Biochemist: The target is a Microbacteriaceae transcriptional regulator with an AbiEi antitoxin domain of a type IV toxin-antitoxin system, possibly just one domain of the protein.

Target sequence: MASRLSPVLSALDLPWEELQAARLDGEVFAIDDCFSPIDEFERGTHRGMSLAATVSHKLIAERRTAAWIHGARANPPVVHQLCVSLSARAHVPWNPRIAVREVVITAEEILSIGGFAVTTPMRTVLDYLRTSAEFDEDDATEVRALMQLARLDPATCREQIASRRNLPGKQRALQRLMTLESTVRS

Starting minibinder: MSIYEMDDGVIPFLLELAQEGNIDIIIERYANSEEARAYYREVLEDLLENSDDLDEEDKEAIREILRALQ

Structural biologist: All structures and binding outcomes here are computed predictions, not measurements.

Biochemist: Does changing the binder's Tyr4 to Trp and Pro12 to Leu enhance binding?

Structural biologist: No, it reduces predicted binding. Tyr4, in the opening loop, lies against the target's Val84, Val92, Val100 and Glu102 and hydrogen-bonds to its Ala90 backbone. Pro12, in the first helix, rests on target residues Asn166, Leu167 and Pro168. The variant has no reliable pose. Either larger side chain might crowd its site, but I can't separate them.

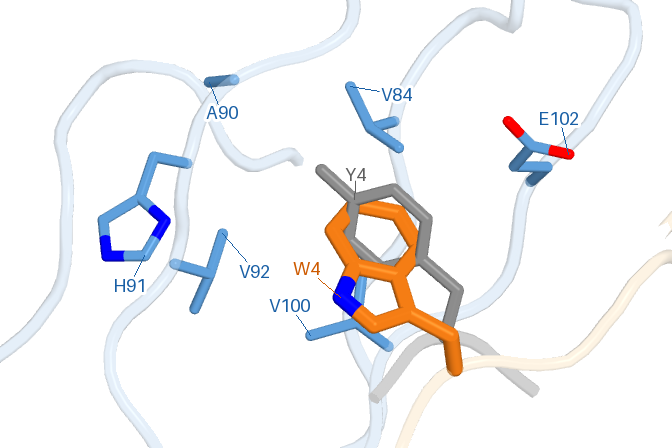
Tyr4 to Trp near the target's Val84, Ala90, Val92, Val100 and Glu102, with the old side chain gray, the new one orange and target residues blue. Only one of the repeated predictions is pictured each time, with dashes for its possible hydrogen bonds; the description keeps to bonds found in a majority of the models.

Biochemist: Would you keep or drop Glu5 to Leu with Leu54 to Phe?

Structural biologist: Drop it; predicted binding suffers. Glu5 forms backbone hydrogen bonds with Val100 and Glu102 in a target strand and leans on Arg101 between them. Leu54, in a later binder loop, only grazes the target's Asn166. Losing an acid beside arginine could hurt, but the variant's placement is too uncertain to tell.

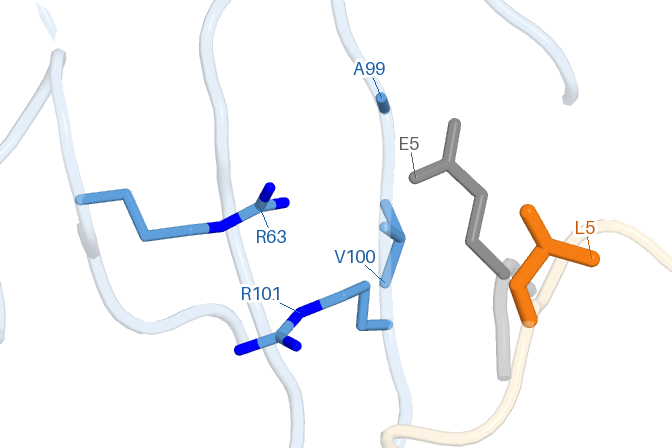
Glu5 to Leu beside the target's Ala99, Val100 and Arg101.

Biochemist: Up, down or flat: how does Val10 to Gln affect binding?

Structural biologist: Down, and sharply, in the prediction. Val10, in the first helix, nestles against the target's Leu86 and Val103. With glutamine, no dependable complex emerges. I infer that this hydrophobic patch suits a compact nonpolar group better than a longer amide needing hydrogen-bond partners.

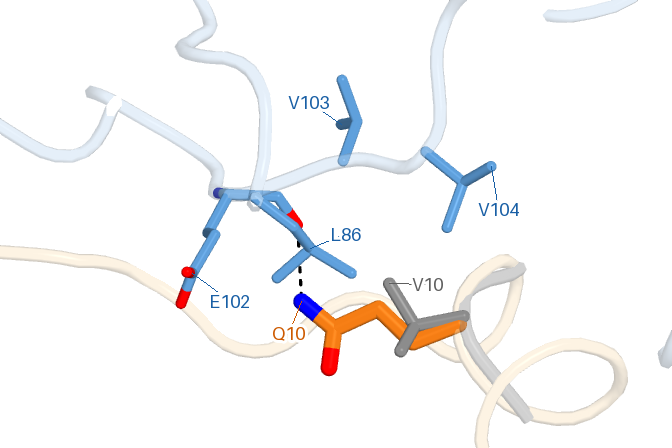
Val10 to Gln near the target's Leu86, Val103 and Val104.

Biochemist: After Glu5 to Ser, Arg29 to Tyr and Asn32 to Leu, does binding go down?

Structural biologist: Yes, it is predicted to fall. Serine shortens the side chain that meets the target's Arg101. The binder's Arg29, in the second helix, has a backbone hydrogen bond with the target's Arg89, which loop residue Asn32 just brushes. Without a trustworthy new pose, I can't single out a cause.

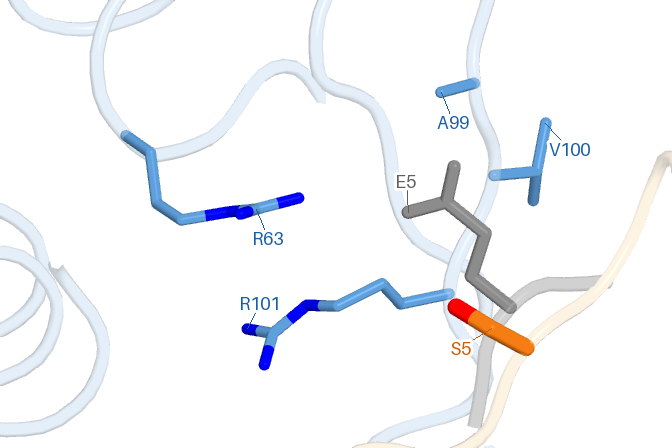
Glu5 to Ser beside the target's Ala99, Val100 and Arg101.

Biochemist: Does Asp7 to Glu with Leu54 to Phe strengthen binding?

Structural biologist: No, modelled binding weakens. Asp7, just before the first helix, forms salt bridges with the target's Arg101 and Arg130 and touches its Val103. Glutamate keeps the charge but reaches farther, which may spoil that geometry. However, the pose is unresolved, and Phe54 has now appeared in two losing variants, so it could be responsible.

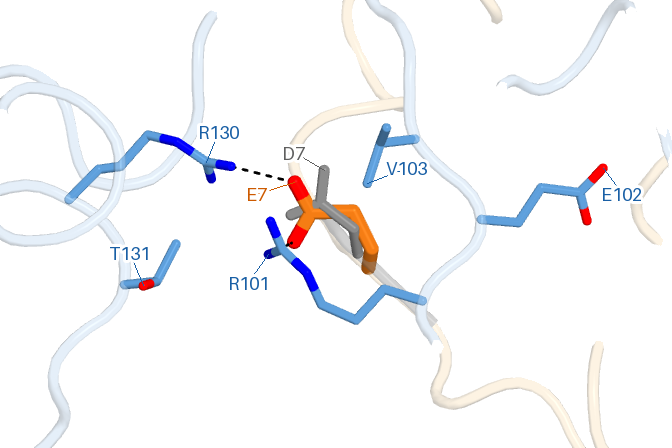
Asp7 to Glu near the target's Arg101, Val103 and Arg130.

Biochemist: Keep or drop Glu5 to Asp with Pro12 to Ala?

Structural biologist: Either way; predicted binding hardly shifts, so the start remains the working design. Asp5 keeps the backbone bonds to the target strand but loses Arg101, while Ala12 retains only the target's Pro168. The binder moves: its Tyr4 reaches the target's Arg89, and Asp7 and Val10 engage the target's Glu102. In exchange, Val10 leaves the target's Leu86 and Arg29 loses its bond. Gains and losses seem to balance.

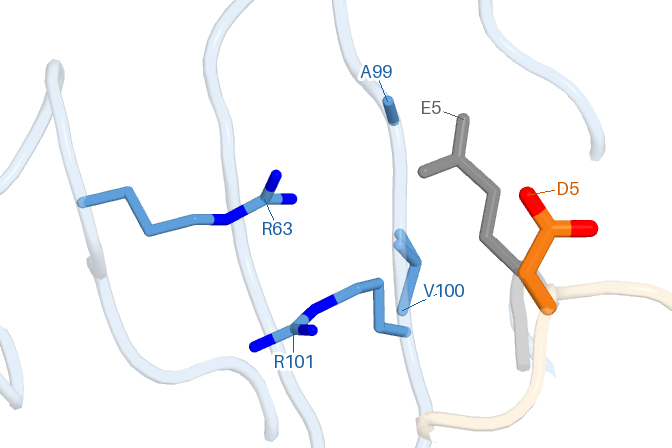
Glu5 to Asp beside the target's Ala99, Val100 and Arg101.

Biochemist: Up, down or flat for Asp8 to Phe?

Structural biologist: Far down, by the prediction. Asp8, in the first helix, forms a salt bridge with the target's Arg130 and contacts its Pro168. Phenylalanine yields no convincing pose. A ring could in principle lie against proline, but that apparently can't replace the charge pairing.

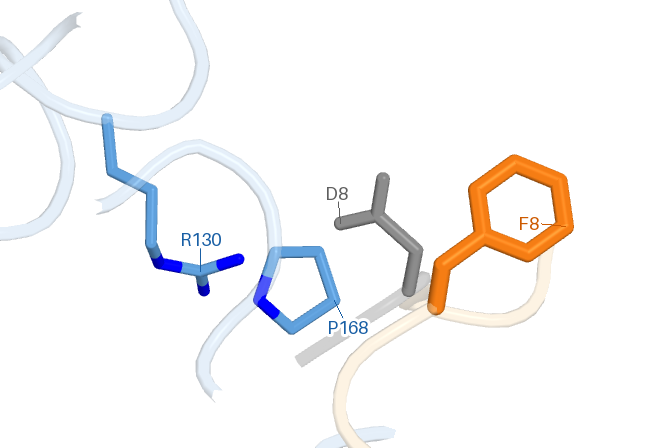
Asp8 to Phe beside the target's Arg130 and Pro168.

Biochemist: With Asp7 to Arg, Phe13 to Ala and Asp58 to Gln, does binding fall?

Structural biologist: Yes, computed binding falls steeply, and the binder finds no clear placement. Arg7 puts a positive charge where two target arginines paired with an acid. Ala13 removes a first-helix ring from the target's Leu86 and Val104. In the fourth helix, Asp58 had a salt bridge to the target's Arg165 and a hydrogen bond to its Asn166, and glutamine is uncharged. Any of these could contribute.

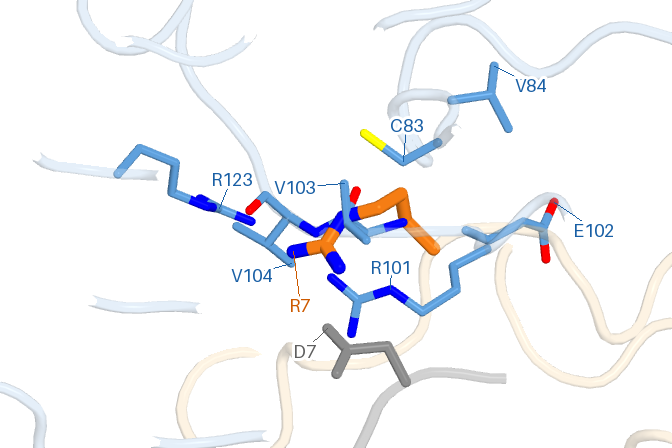
Asp7 to Arg, with the variant laid onto the earlier design's pose, near the target's Arg101, Glu102, Val103 and Arg123.

Biochemist: Does Leu15 to Ala with Asp55 to Leu enhance binding?

Structural biologist: No, expected binding declines. Leu15, in the first helix, sits against the target's Asn166, and loop residue Asp55 pairs with its Arg165. The variant trims one side chain and neutralizes the other, plausibly loosening the hold on that target loop, though its own contacts can't be read reliably.

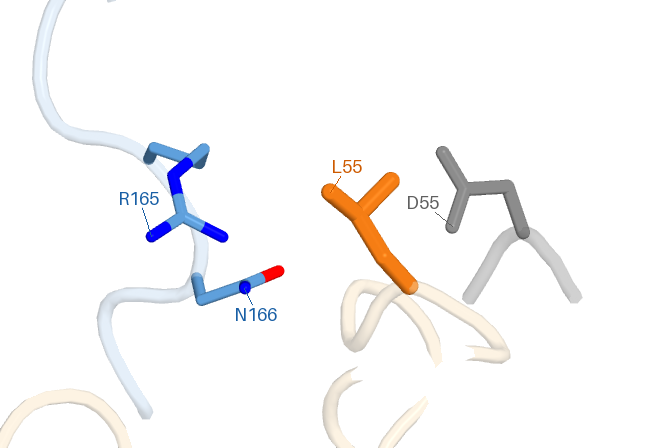
Asp55 to Leu near the target's Arg165 and Asn166.

Biochemist: Would you keep or drop Leu54 to Pro?

Structural biologist: Keep it; predicted binding improves greatly, and this becomes the working design. Like leucine, Pro54 only skims the target's Asn166. But the binder's Asp53 now lies against Asn166 and hydrogen-bonds to its backbone, and third-helix Val43 reaches the target's Pro168, while Tyr4 loses the target's Val92. Proline restricts the backbone, so it may hold this loop in a shape that presents its neighbors well.

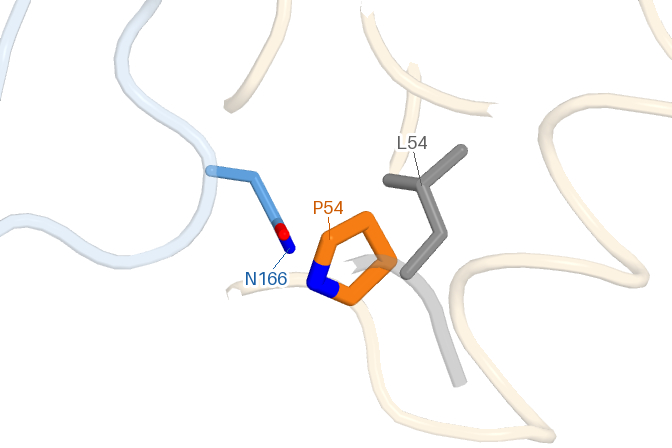
Leu54 to Pro beside the target's Asn166.

Biochemist: Up, down or flat for Leu15 to Gly with Val43 to Ala?

Structural biologist: Down by a wide margin in the prediction, with no credible pose. Both replacements strip nonpolar surface, Leu15 from the target's Asn166 and Val43 from its Pro168. Glycine may also destabilize the first helix. Their separate effects are unknown.

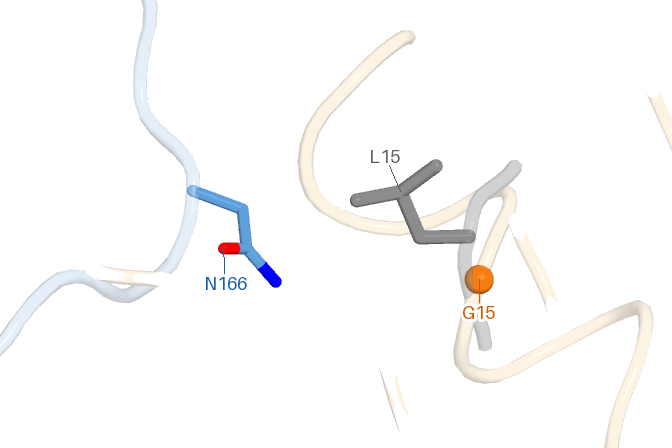
Leu15 to Gly beside the target's Asn166.

Biochemist: After Asp7 to Tyr, does binding go down?

Structural biologist: Yes, predicted binding drops heavily. Tyr7 gives up the salt bridges to the target's Arg101 and Arg130 and merely brushes its Glu102. The binder shifts: Asp8 meets the target's Arg101 and Asp53 its Arg165, but Tyr4 loses the target's Val84, Ala90 and Val100. This lone replacement suggests that a short acid at position 7 helps seat the whole opening loop.

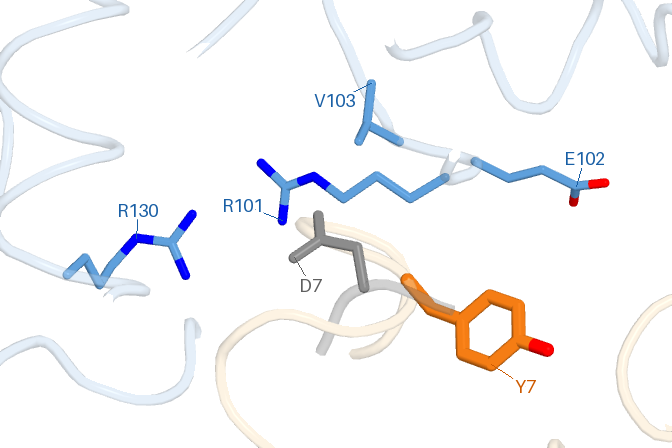
Asp7 to Tyr near the target's Arg101, Glu102 and Arg130.

Biochemist: Does combining Ser2 to Thr, Ile3 to Pro and Tyr39 to Phe enhance binding?

Structural biologist: Yes, it enhances predicted binding, and all three enter the working design. Ser2 had no lasting contact, whereas Thr2 rests on the target's Val92 and hydrogen-bonds to the backbone of that residue and of Pro93. Ile3 lay against Val92; Pro3 lightly touches the target's Trp94 and Val100. Position 39, in the third helix, makes no steady target contact either way. Better anchoring of the opening loop is a plausible reason, but no replacement is isolated.

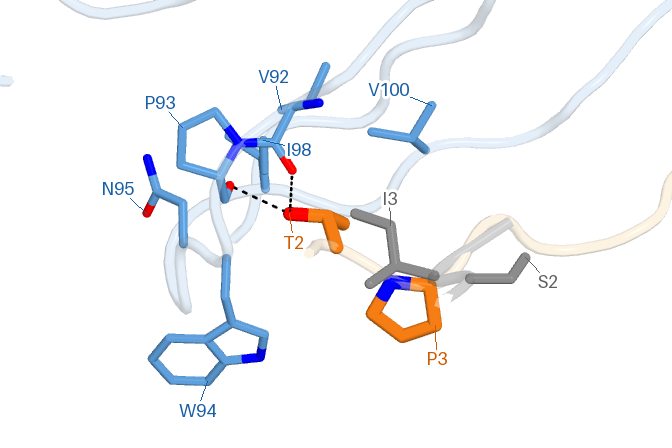
Ser2 to Thr and Ile3 to Pro, with the old binder laid onto the new pose, near the target's Val92, Pro93, Trp94 and Val100.

Biochemist: Keep or drop Pro12 to Lys, Phe13 to Val and Val43 to Leu?

Structural biologist: Drop it; modelled binding suffers badly. Lys12 loses proline's contact with the target's Leu167, Val13 scarcely reaches its Leu86 and Val104, and Leu43 only grazes its Pro168. The binder's Val10 and Asp58 also lose packing. Arg29 gains bonds to the target's Leu86 and Glu102, and Leu47 meets its Asn166, but these apparently can't offset the looser nonpolar fit.

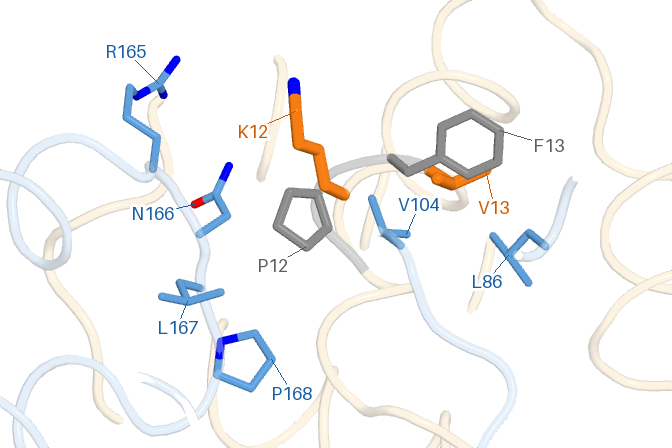
Phe13 to Val and Pro12 to Lys near the target's Leu86, Val104, Leu167 and Pro168.

Biochemist: Up, down or flat for Glu5 to Ile, Asp7 to Met and Val10 to Glu?

Structural biologist: Steeply down in the prediction, with no settled pose. Two acids beside the target's Arg101 become nonpolar, and a charge replaces the valine facing its Leu86 and Val103. That fits the single replacements at positions 7 and 10, though I can't apportion the loss.

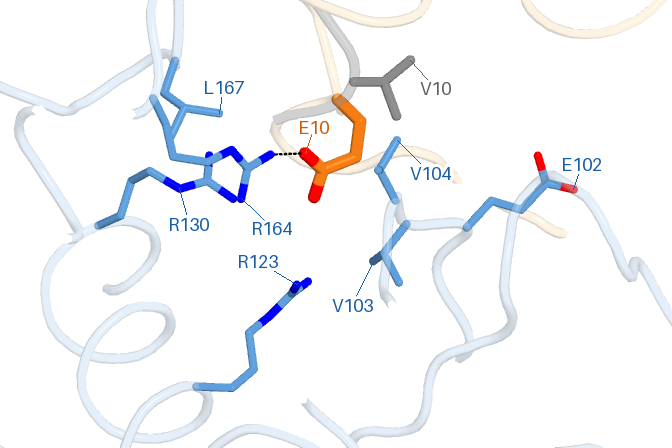
Val10 to Glu near the target's Glu102, Val103 and Val104.

Biochemist: After Met1 to Ser and Tyr4 to Ile, does binding go down?

Structural biologist: No, it is predicted to go up instead, and both join the working design. Met1 lay on the target's His91; Ser1 lightly touches its Val92, Pro93 and Trp94. Ile4 gives up tyrosine's contact with the target's Val84 and bond to Ala90, keeps Val100 and Glu102, and picks up Val92. A compact branched side chain may fit better between those valines, although Ser1 could also explain the gain.

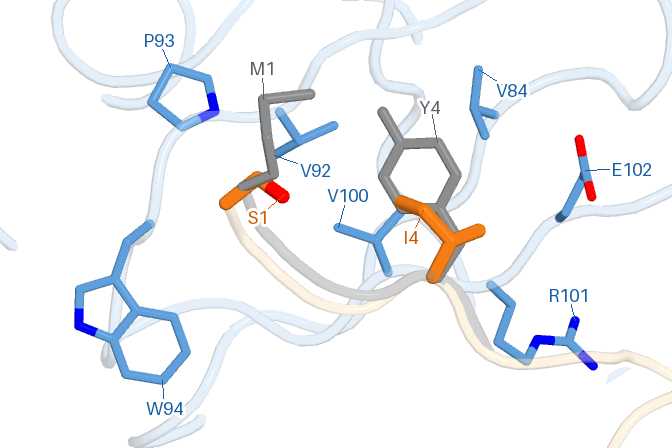
Tyr4 to Ile and Met1 to Ser near the target's Val92, Trp94, Val100 and Glu102.

Biochemist: Which design comes out best overall?

Structural biologist: That one, carrying Ser1, Thr2, Pro3, Ile4, Phe39 and Pro54. Its predicted binding is far better than the start's, and its interface is modelled with confidence.

Final sequence: STPIEMDDGVIPFLLELAQEGNIDIIIERYANSEEARAFYREVLEDLLENSDDPDEEDKEAIREILRALQ

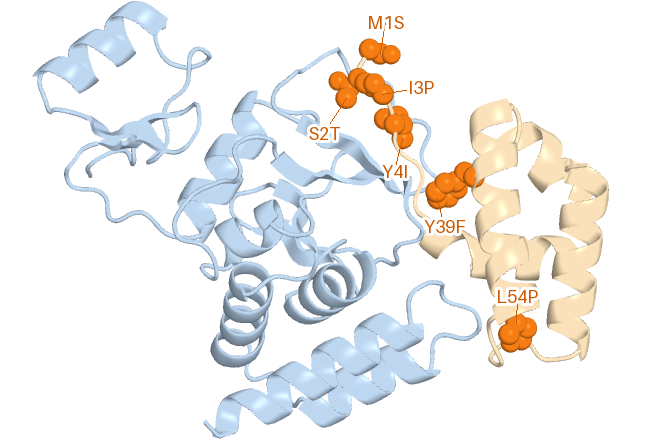
The final complex, with the target pale blue, the binder pale orange and side chains that differ from the start as orange spheres.

Biochemist: What does this target want from a binder?

Structural biologist: The predictions favor an opening loop that follows the target's backbone, with Thr2 bonding around its Val92, Pro3 on its Trp94, Ile4 against its valines and residue 5 paired with its strand. They favor aspartates at binder positions 7 and 8, facing the target's Arg101 and Arg130, and nonpolar Val10 and Phe13 over its Leu86, Val103 and Val104.

The target's loop from Arg165 to Pro168 is held by the binder's Ile11, Pro12, Leu15 and Val43, together with acids: Asp55 and Asp58 pair with Arg165, and Asp53 bonds to the Asn166 backbone and pairs with nearby Lys170. Proline at binder position 54 gives the clearest single predicted gain.

The predictions argue most directly against aromatic replacements at 7 or 8 and a polar side chain at 10. Shrinking residues 13 or 15, or removing the acids facing Arg165, also looks unfavorable, though that evidence comes only from combined replacements.